# Nanobody variants against a DUF2007 protein

The target was a DUF2007 domain-containing protein from Acidobacteriota.

Target sequence: MKSLDLIAVSTFRSTADARMAKGILDEAGIESMIRSDNAGGMYPAIAGADLLVRAEDGERAAHALQRRHHRSQRQ

Starting nanobody, numbered sequentially rather than by an antibody scheme: QWQLVESGGGLVQAGGSLRLSCTASGFSFSVYYMGWYRQTAGNEREWVAFIDIASGTIYADSVEGRFTISRDNAKNTVYLQMNSLKPEDTAVYYCAAIRITLSAKGVEEYWGQGTPVTVSS

The two are predicted to dock like this:
Amino acid sequence: MKSLDLIAVSTFRSTADARMAKGILDEAGIESMIRSDNAGGMYPAIAGADLLVRAEDGERAAHALQRRHHRSQRQ
Amino acid sequence: QWQLVESGGGLVQAGGSLRLSCTASGFSFSVYYMGWYRQTAGNEREWVAFIDIASGTIYADSVEGRFTISRDNAKNTVYLQMNSLKPEDTAVYYCAAIRITLSAKGVEEYWGQGTPVTVSS
């Protein structure tokens, strides 16, 4: 996966949470990568791990992850 | 030309509530993280909340449980519902649109002009 084509779709406080979310994308057939170096520290309050996908997959990935968030927190 | 316009700030008594809105134009809102920051005179901007592309949310410890960030991609708008307000929440609140990439630059960002919030005791 070329690094210039990747964008973050979700950020997690831990790599364990990021791995669970990656599992959701895997089941949806969406390639993803976890990066745990906090993107060089520009947003230090978002410590942990970013889940990255190809830019073209951003909306599809967001939908796959968003259904889980909506079901657990609100309608 | 891109734009971020905040609204909803004002004067409120401690214990009260305010809802901030930030409406975006001129960029592809749905693929940006949206965030709120705040700043008091003489201090650096402080991060308050983020909402990611999948509507996952993360809050600063000082506001967790009191503030709620949400987004409506159909309206290109992000909201910050602020409940149980305290005098220490007094600040200028800034909306930010942020796209995080793996490239060497790493972040593309747009900022609003800010909306002042004053919480009186």

All structures and effects described here came from calculation, not from experiment.

## CDR3 and CDR1 along the target's strands

Round 1 made L102E in CDR3, which was predicted to be very harmful. The leucine had rested against target S3, L6, M33, R35 and L52, whereas the glutamate variant could not be placed reliably on the target. A charged group was probably a poor match for this largely nonpolar patch. The starting design remained the parent sequence, the best so far and the basis for the next comparison.

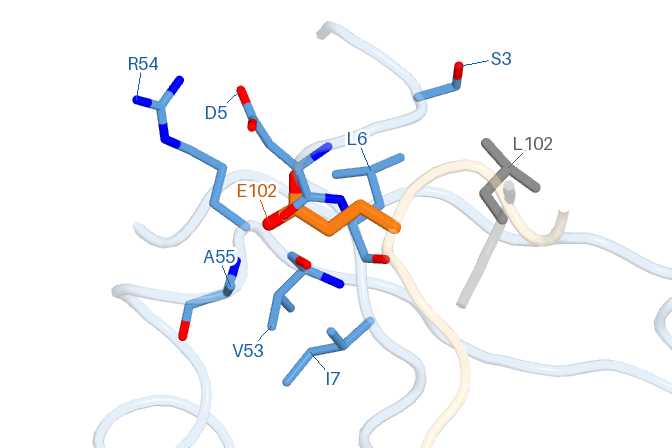
L102E is shown on the parent's pose near target S3, L6 and I7, with the old side chain gray, the new one orange and target residues blue. Throughout, dashed lines are the polar contacts of just the one model drawn; only those that persist from model to model count as bonds in the text.

In round 2, Y33R in CDR1 was disfavored by the calculation. The tyrosine had lain across target A8, V9, S10 and T11, hydrogen bonding to the backbone of S10 and T11 and to the T11 side chain. Arginine gave no dependable binding geometry, perhaps because a flexible chain could not replace a flat ring with a fixed hydroxyl.

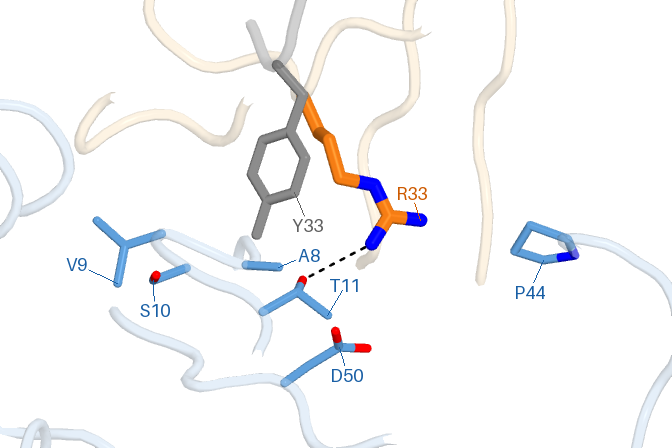
Y33R is shown with target A8 to T11, P44 and D50.

Round 3 tried V31L, also in CDR1, and the predicted effect was positive. Valine had only grazed target E59, while leucine settled against target I7 and G58. Its extra carbon probably let it reach the nonpolar surface between strand and helix. This variant became the parent sequence.

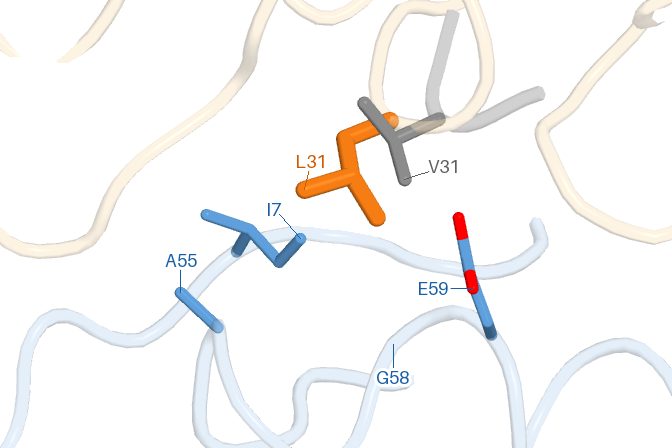
V31L is shown with target I7, A55, G58 and E59.

L102T, in round 4, was expected to hurt badly. In the parent sequence, binder L102 made a backbone hydrogen bond with target L6 and nestled among L6, M33 and R35. No convincing complex emerged with threonine. Since threonine is uncharged, the problem it shared with glutamate was more likely the loss of leucine's nonpolar bulk.

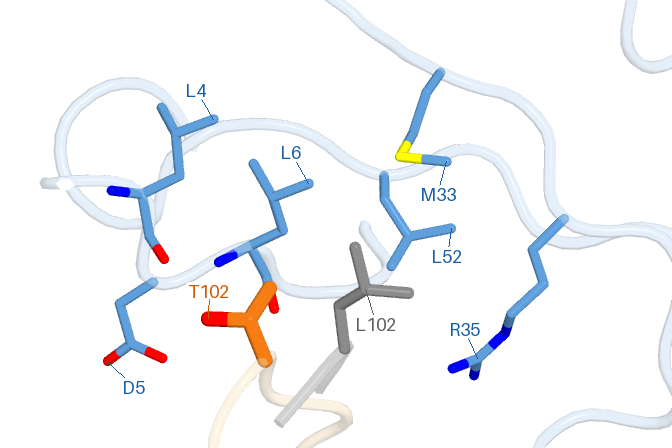
L102T is shown on the parent's pose with target L6, M33, R35 and L52.

The predicted effect of Y33E in round 5 was negative. Glutamate kept a hydrogen bond to target T11 but gave up the ring's packing and its bonds to the target backbone. It also sat near target D50, where like charges may have repelled. Elsewhere, binder I58 gained contact with target R13, and binder L102 lost its backbone bond with target L6.

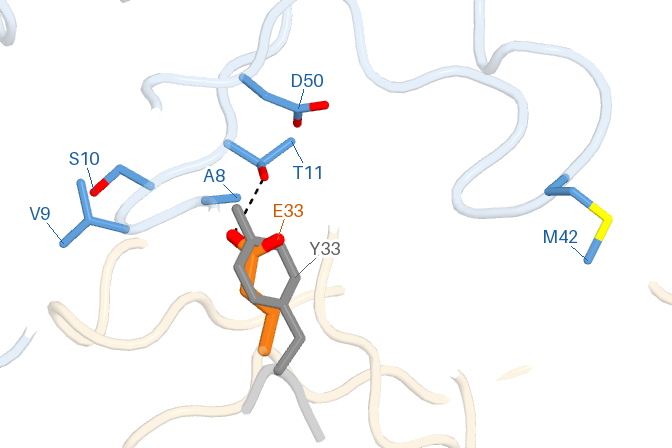
Y33E is shown with target A8 to T11, M42 and D50.

Round 6 introduced Y33P, which the calculation strongly disfavored. The tyrosine's contacts along target A8 to T11 gave way to an uncertain placement of the whole nanobody. Proline offers neither an aromatic face nor a hydroxyl, and it may also have distorted the CDR1 backbone.

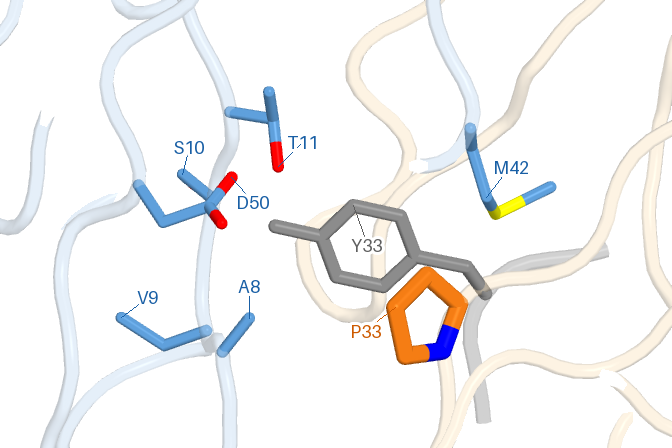
Y33P is shown beside target A8 to T11, M42 and D50.

Round 7 combined Y33F/I100L/L102E and was predicted to be very harmful. In the parent sequence, binder Y33 covered target A8 to T11, while binder I100 and L102 paired their backbones with target A8 and L6. The variant had no trustworthy arrangement to compare. L102E had been damaging alone and might have sufficed here, so the two conservative substitutions could not be judged.

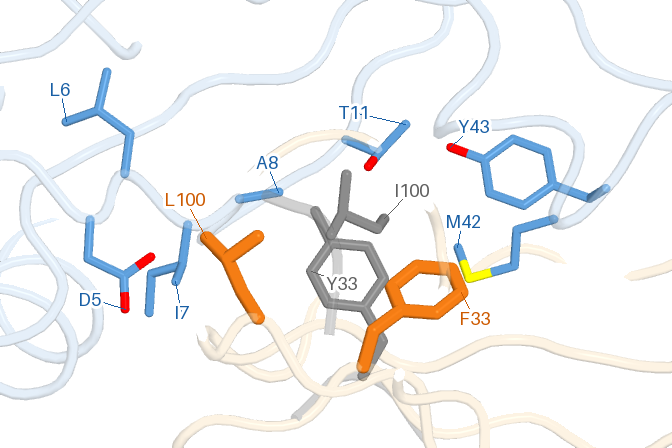
Y33F and I100L are shown on the parent's pose with target A8, T11, M42 and Y43.

## CDR2, CDR1 and the target's helix

In round 8, L31D/Y33K/D52Y had a strongly negative predicted effect. It removed the leucine beside target I7 and G58, the tyrosine on the strand, and a CDR2 aspartate that hydrogen bonded to target S10 and the T11 backbone. The modelled complex was too uncertain to interpret, and the blame could not be divided.

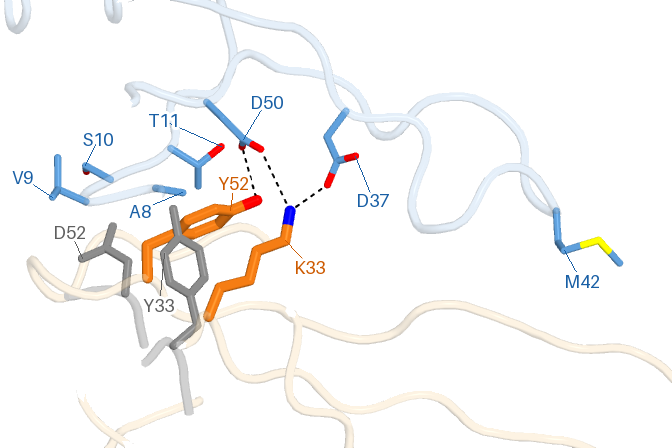
Y33K and D52Y are shown with target A8 to T11, D37 and D50.

S30R/Y59F/K105G, in round 9, was favored by the calculation. Binder S30 had hydrogen bonded to E59 on the target's helix, and arginine now lay against that glutamate and formed a salt bridge. Binder F59 made a backbone hydrogen bond to target R13, which the tyrosine had only brushed in the parent sequence. Position 105 had no lasting target contact before or after, and binder I98 gained contact with target Y43. The salt bridge was a plausible source of the gain, though no variant isolated it. All three substitutions were carried forward.

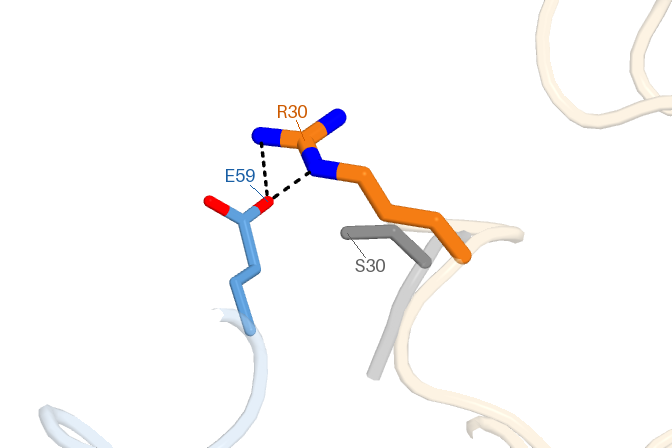
S30R is shown with target E59.

Round 10 tested I53M/A54V/S103R, which was expected to hurt considerably. Methionine retained the packing and backbone pairing with target V9 and also reached G58 and A62. Valine touched target A62, L65 and Q66 but lacked the alanine's backbone hydrogen bonds to V9 and Q66. Arginine leaned on target L4, which serine had scarcely reached. Binder L31 and V107 gained contacts with target E59 and M42 respectively, while binder I98 lost target Y43. Crowding against the helix may have disturbed the backbone pairing, but the contacts did not clearly explain so large a loss.

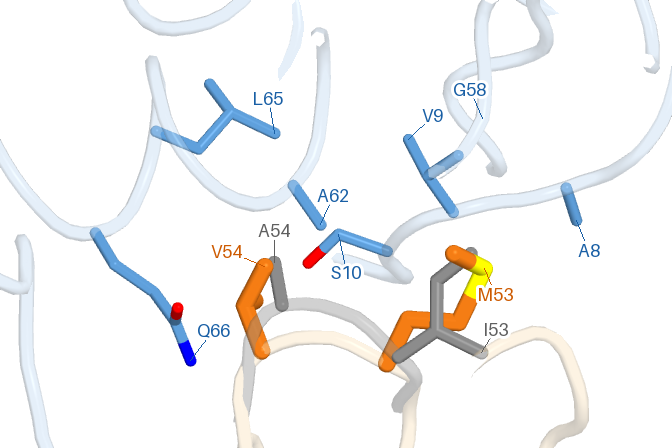
I53M and A54V are shown with target V9, G58, A62, L65 and Q66.

## CDR2 and CDR3 around target A8 to R13

F59P, in round 11, was predicted to be harmless but of no benefit, and the parent sequence kept F59. Both residues hydrogen bonded to target R13 through their backbone, which probably explained why the side chain mattered little.

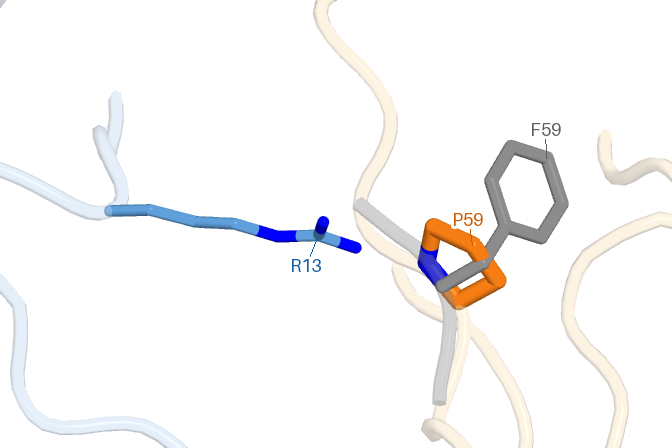
F59P is shown with target R13.

Round 12 made Y33R/I53V/I58R, and the calculation disfavored it heavily. Binder R33 hydrogen bonded to target T11 and formed a salt bridge with D50, but lost the tyrosine's packing and bonds to the strand backbone. Binder V53 preserved the contacts with target V9. Binder position 58 exchanged contact with target T11 for I46 and R13, bringing two positive charges together. That repulsion and the missing ring probably outweighed the gains, which included binder L31 against target I7 and binder W111 against target M42.

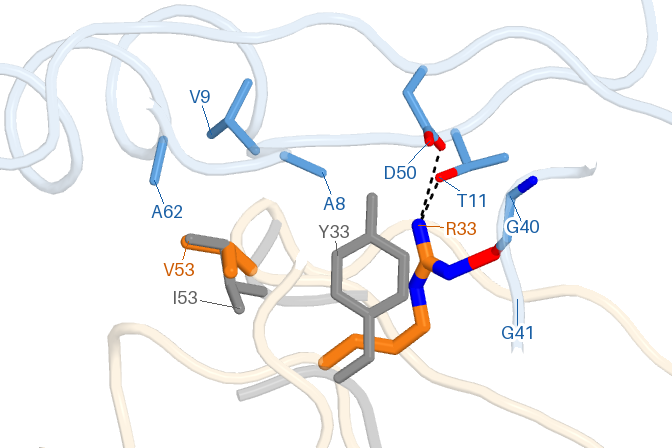
Y33R and I53V are shown with target A8, V9, T11, D50 and A62.

For Y33L/F59Y/S103R in round 13, the predicted effect was strongly negative. Leucine touched only target A8 and T11 and made none of the tyrosine's hydrogen bonds. Binder Y59 kept the backbone bond to target R13, and binder position 103 went from a marginal contact with target L4 to no steady one. Position 33 was thus the likeliest cause, suggesting that nonpolar character alone was insufficient there.

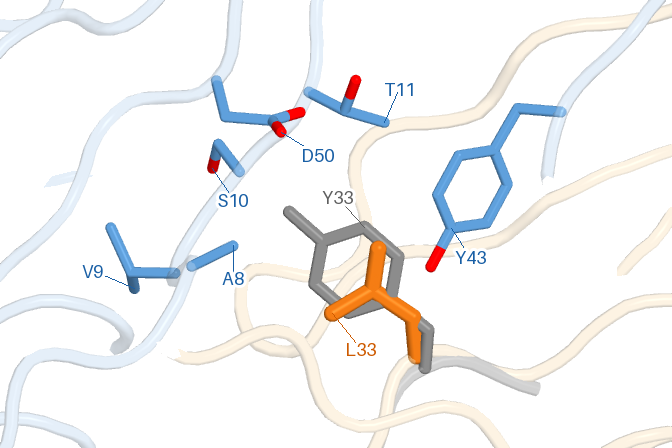
Y33L is shown with target A8 to T11, Y43 and D50.

In round 14, R30H/D52Y/T101S was predicted to be very harmful. The replaced residues had supplied the salt bridge to target E59, hydrogen bonds to S10 and T11, and slight contact with L6, I7 and R35. The variant could not be positioned with confidence. As in round 8, tyrosine may have been too bulky for the aspartate's site, although D52Y was never tested alone.

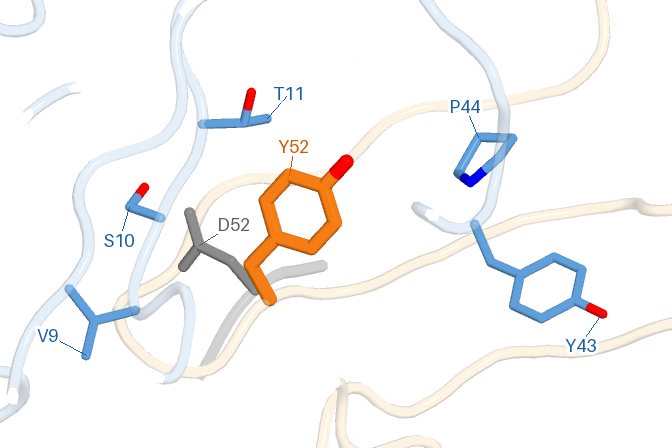
D52Y is shown with target V9, S10, T11, Y43 and P44.

Round 15 brought together Y33N/A54V/L102D, which was expected to hurt greatly. The parent sequence used these positions to hold the target's A8 to T11 stretch, its helix at A62 and L65, and its patch around L6 and M33. No reliable complex remained. Each position had figured in an earlier loss, so none could be singled out.

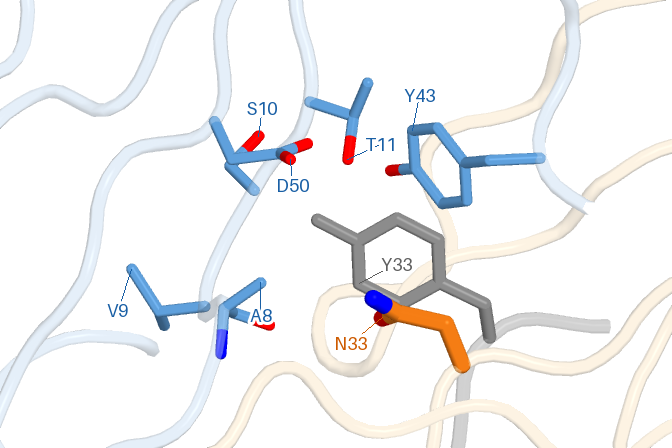
Y33N is shown with target A8 to T11, Y43 and D50.

I58H, in round 16, was predicted to be helpful. Isoleucine had contacted only target T11, whereas histidine lay against T11, F12 and I46 and hydrogen bonded to the T11 backbone. Its ring apparently supplied both packing and a polar partner, without arginine's full positive charge beside target R13. Binder F50 also gained contact with target T11, and binder V107 and E109 with target M42. The variant became the parent sequence.

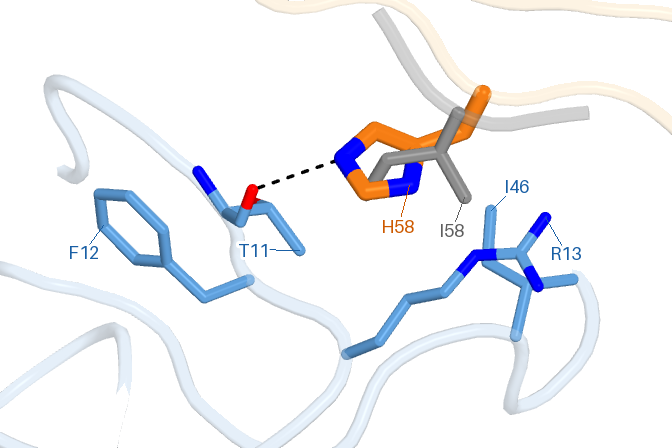
I58H is shown with target T11, F12, R13 and I46.

Round 17 tried I100R in CDR3, and the predicted effect was about neutral. The backbone pairing with target A8 survived, while packing against A8 was traded for a salt bridge with target D50. Binder V107 also lost contact with target M42. Gains and losses seemed to cancel, and I100 was retained.

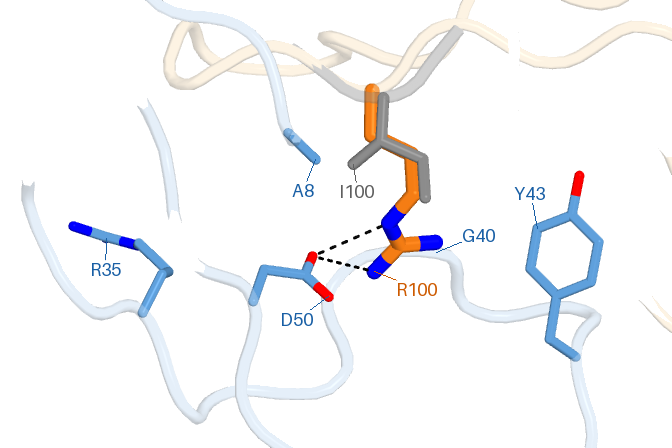
I100R is shown with target A8, R35, Y43 and D50.

## The whole interface

The best design came from round 16 and carried S30R/V31L/I58H/Y59F/K105G. The calculation strongly favored it over the start, and its interface was predicted with moderate confidence.

Final sequence: QWQLVESGGGLVQAGGSLRLSCTASGFSFRLYYMGWYRQTAGNEREWVAFIDIASGTHFADSVEGRFTISRDNAKNTVYLQMNSLKPEDTAVYYCAAIRITLSAGGVEEYWGQGTPVTVSS

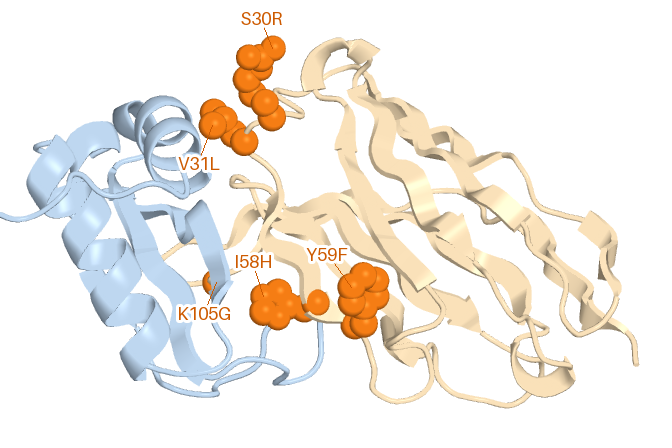
The whole final complex is shown with the target pale blue, the binder pale orange and the side chains that differ from the start as orange spheres.

The predictions favored a binder that paired its backbone with the target's strand, using positions 53 and 54 at target V9, 100 at A8 and 102 at L6. The clearest side-chain preferences were tyrosine at binder position 33, for packing and hydrogen bonds along target A8 to T11, and leucine at 102, for the patch around target L6 and M33. Leucine at binder position 31 and histidine at 58 were each favored alone. Combined substitutions gave weaker support for arginine at 30 opposite target E59, aspartate at 52 beside target S10, and a small residue at 54. Binder positions 59 and 100 tolerated substitutions that preserved their backbone bonds.

The predictions argued against replacing binder Y33 or putting a small polar or acidic residue at 102. Less directly, they disfavored extra bulk at binder positions 52 to 54 and a positive charge next to target R13.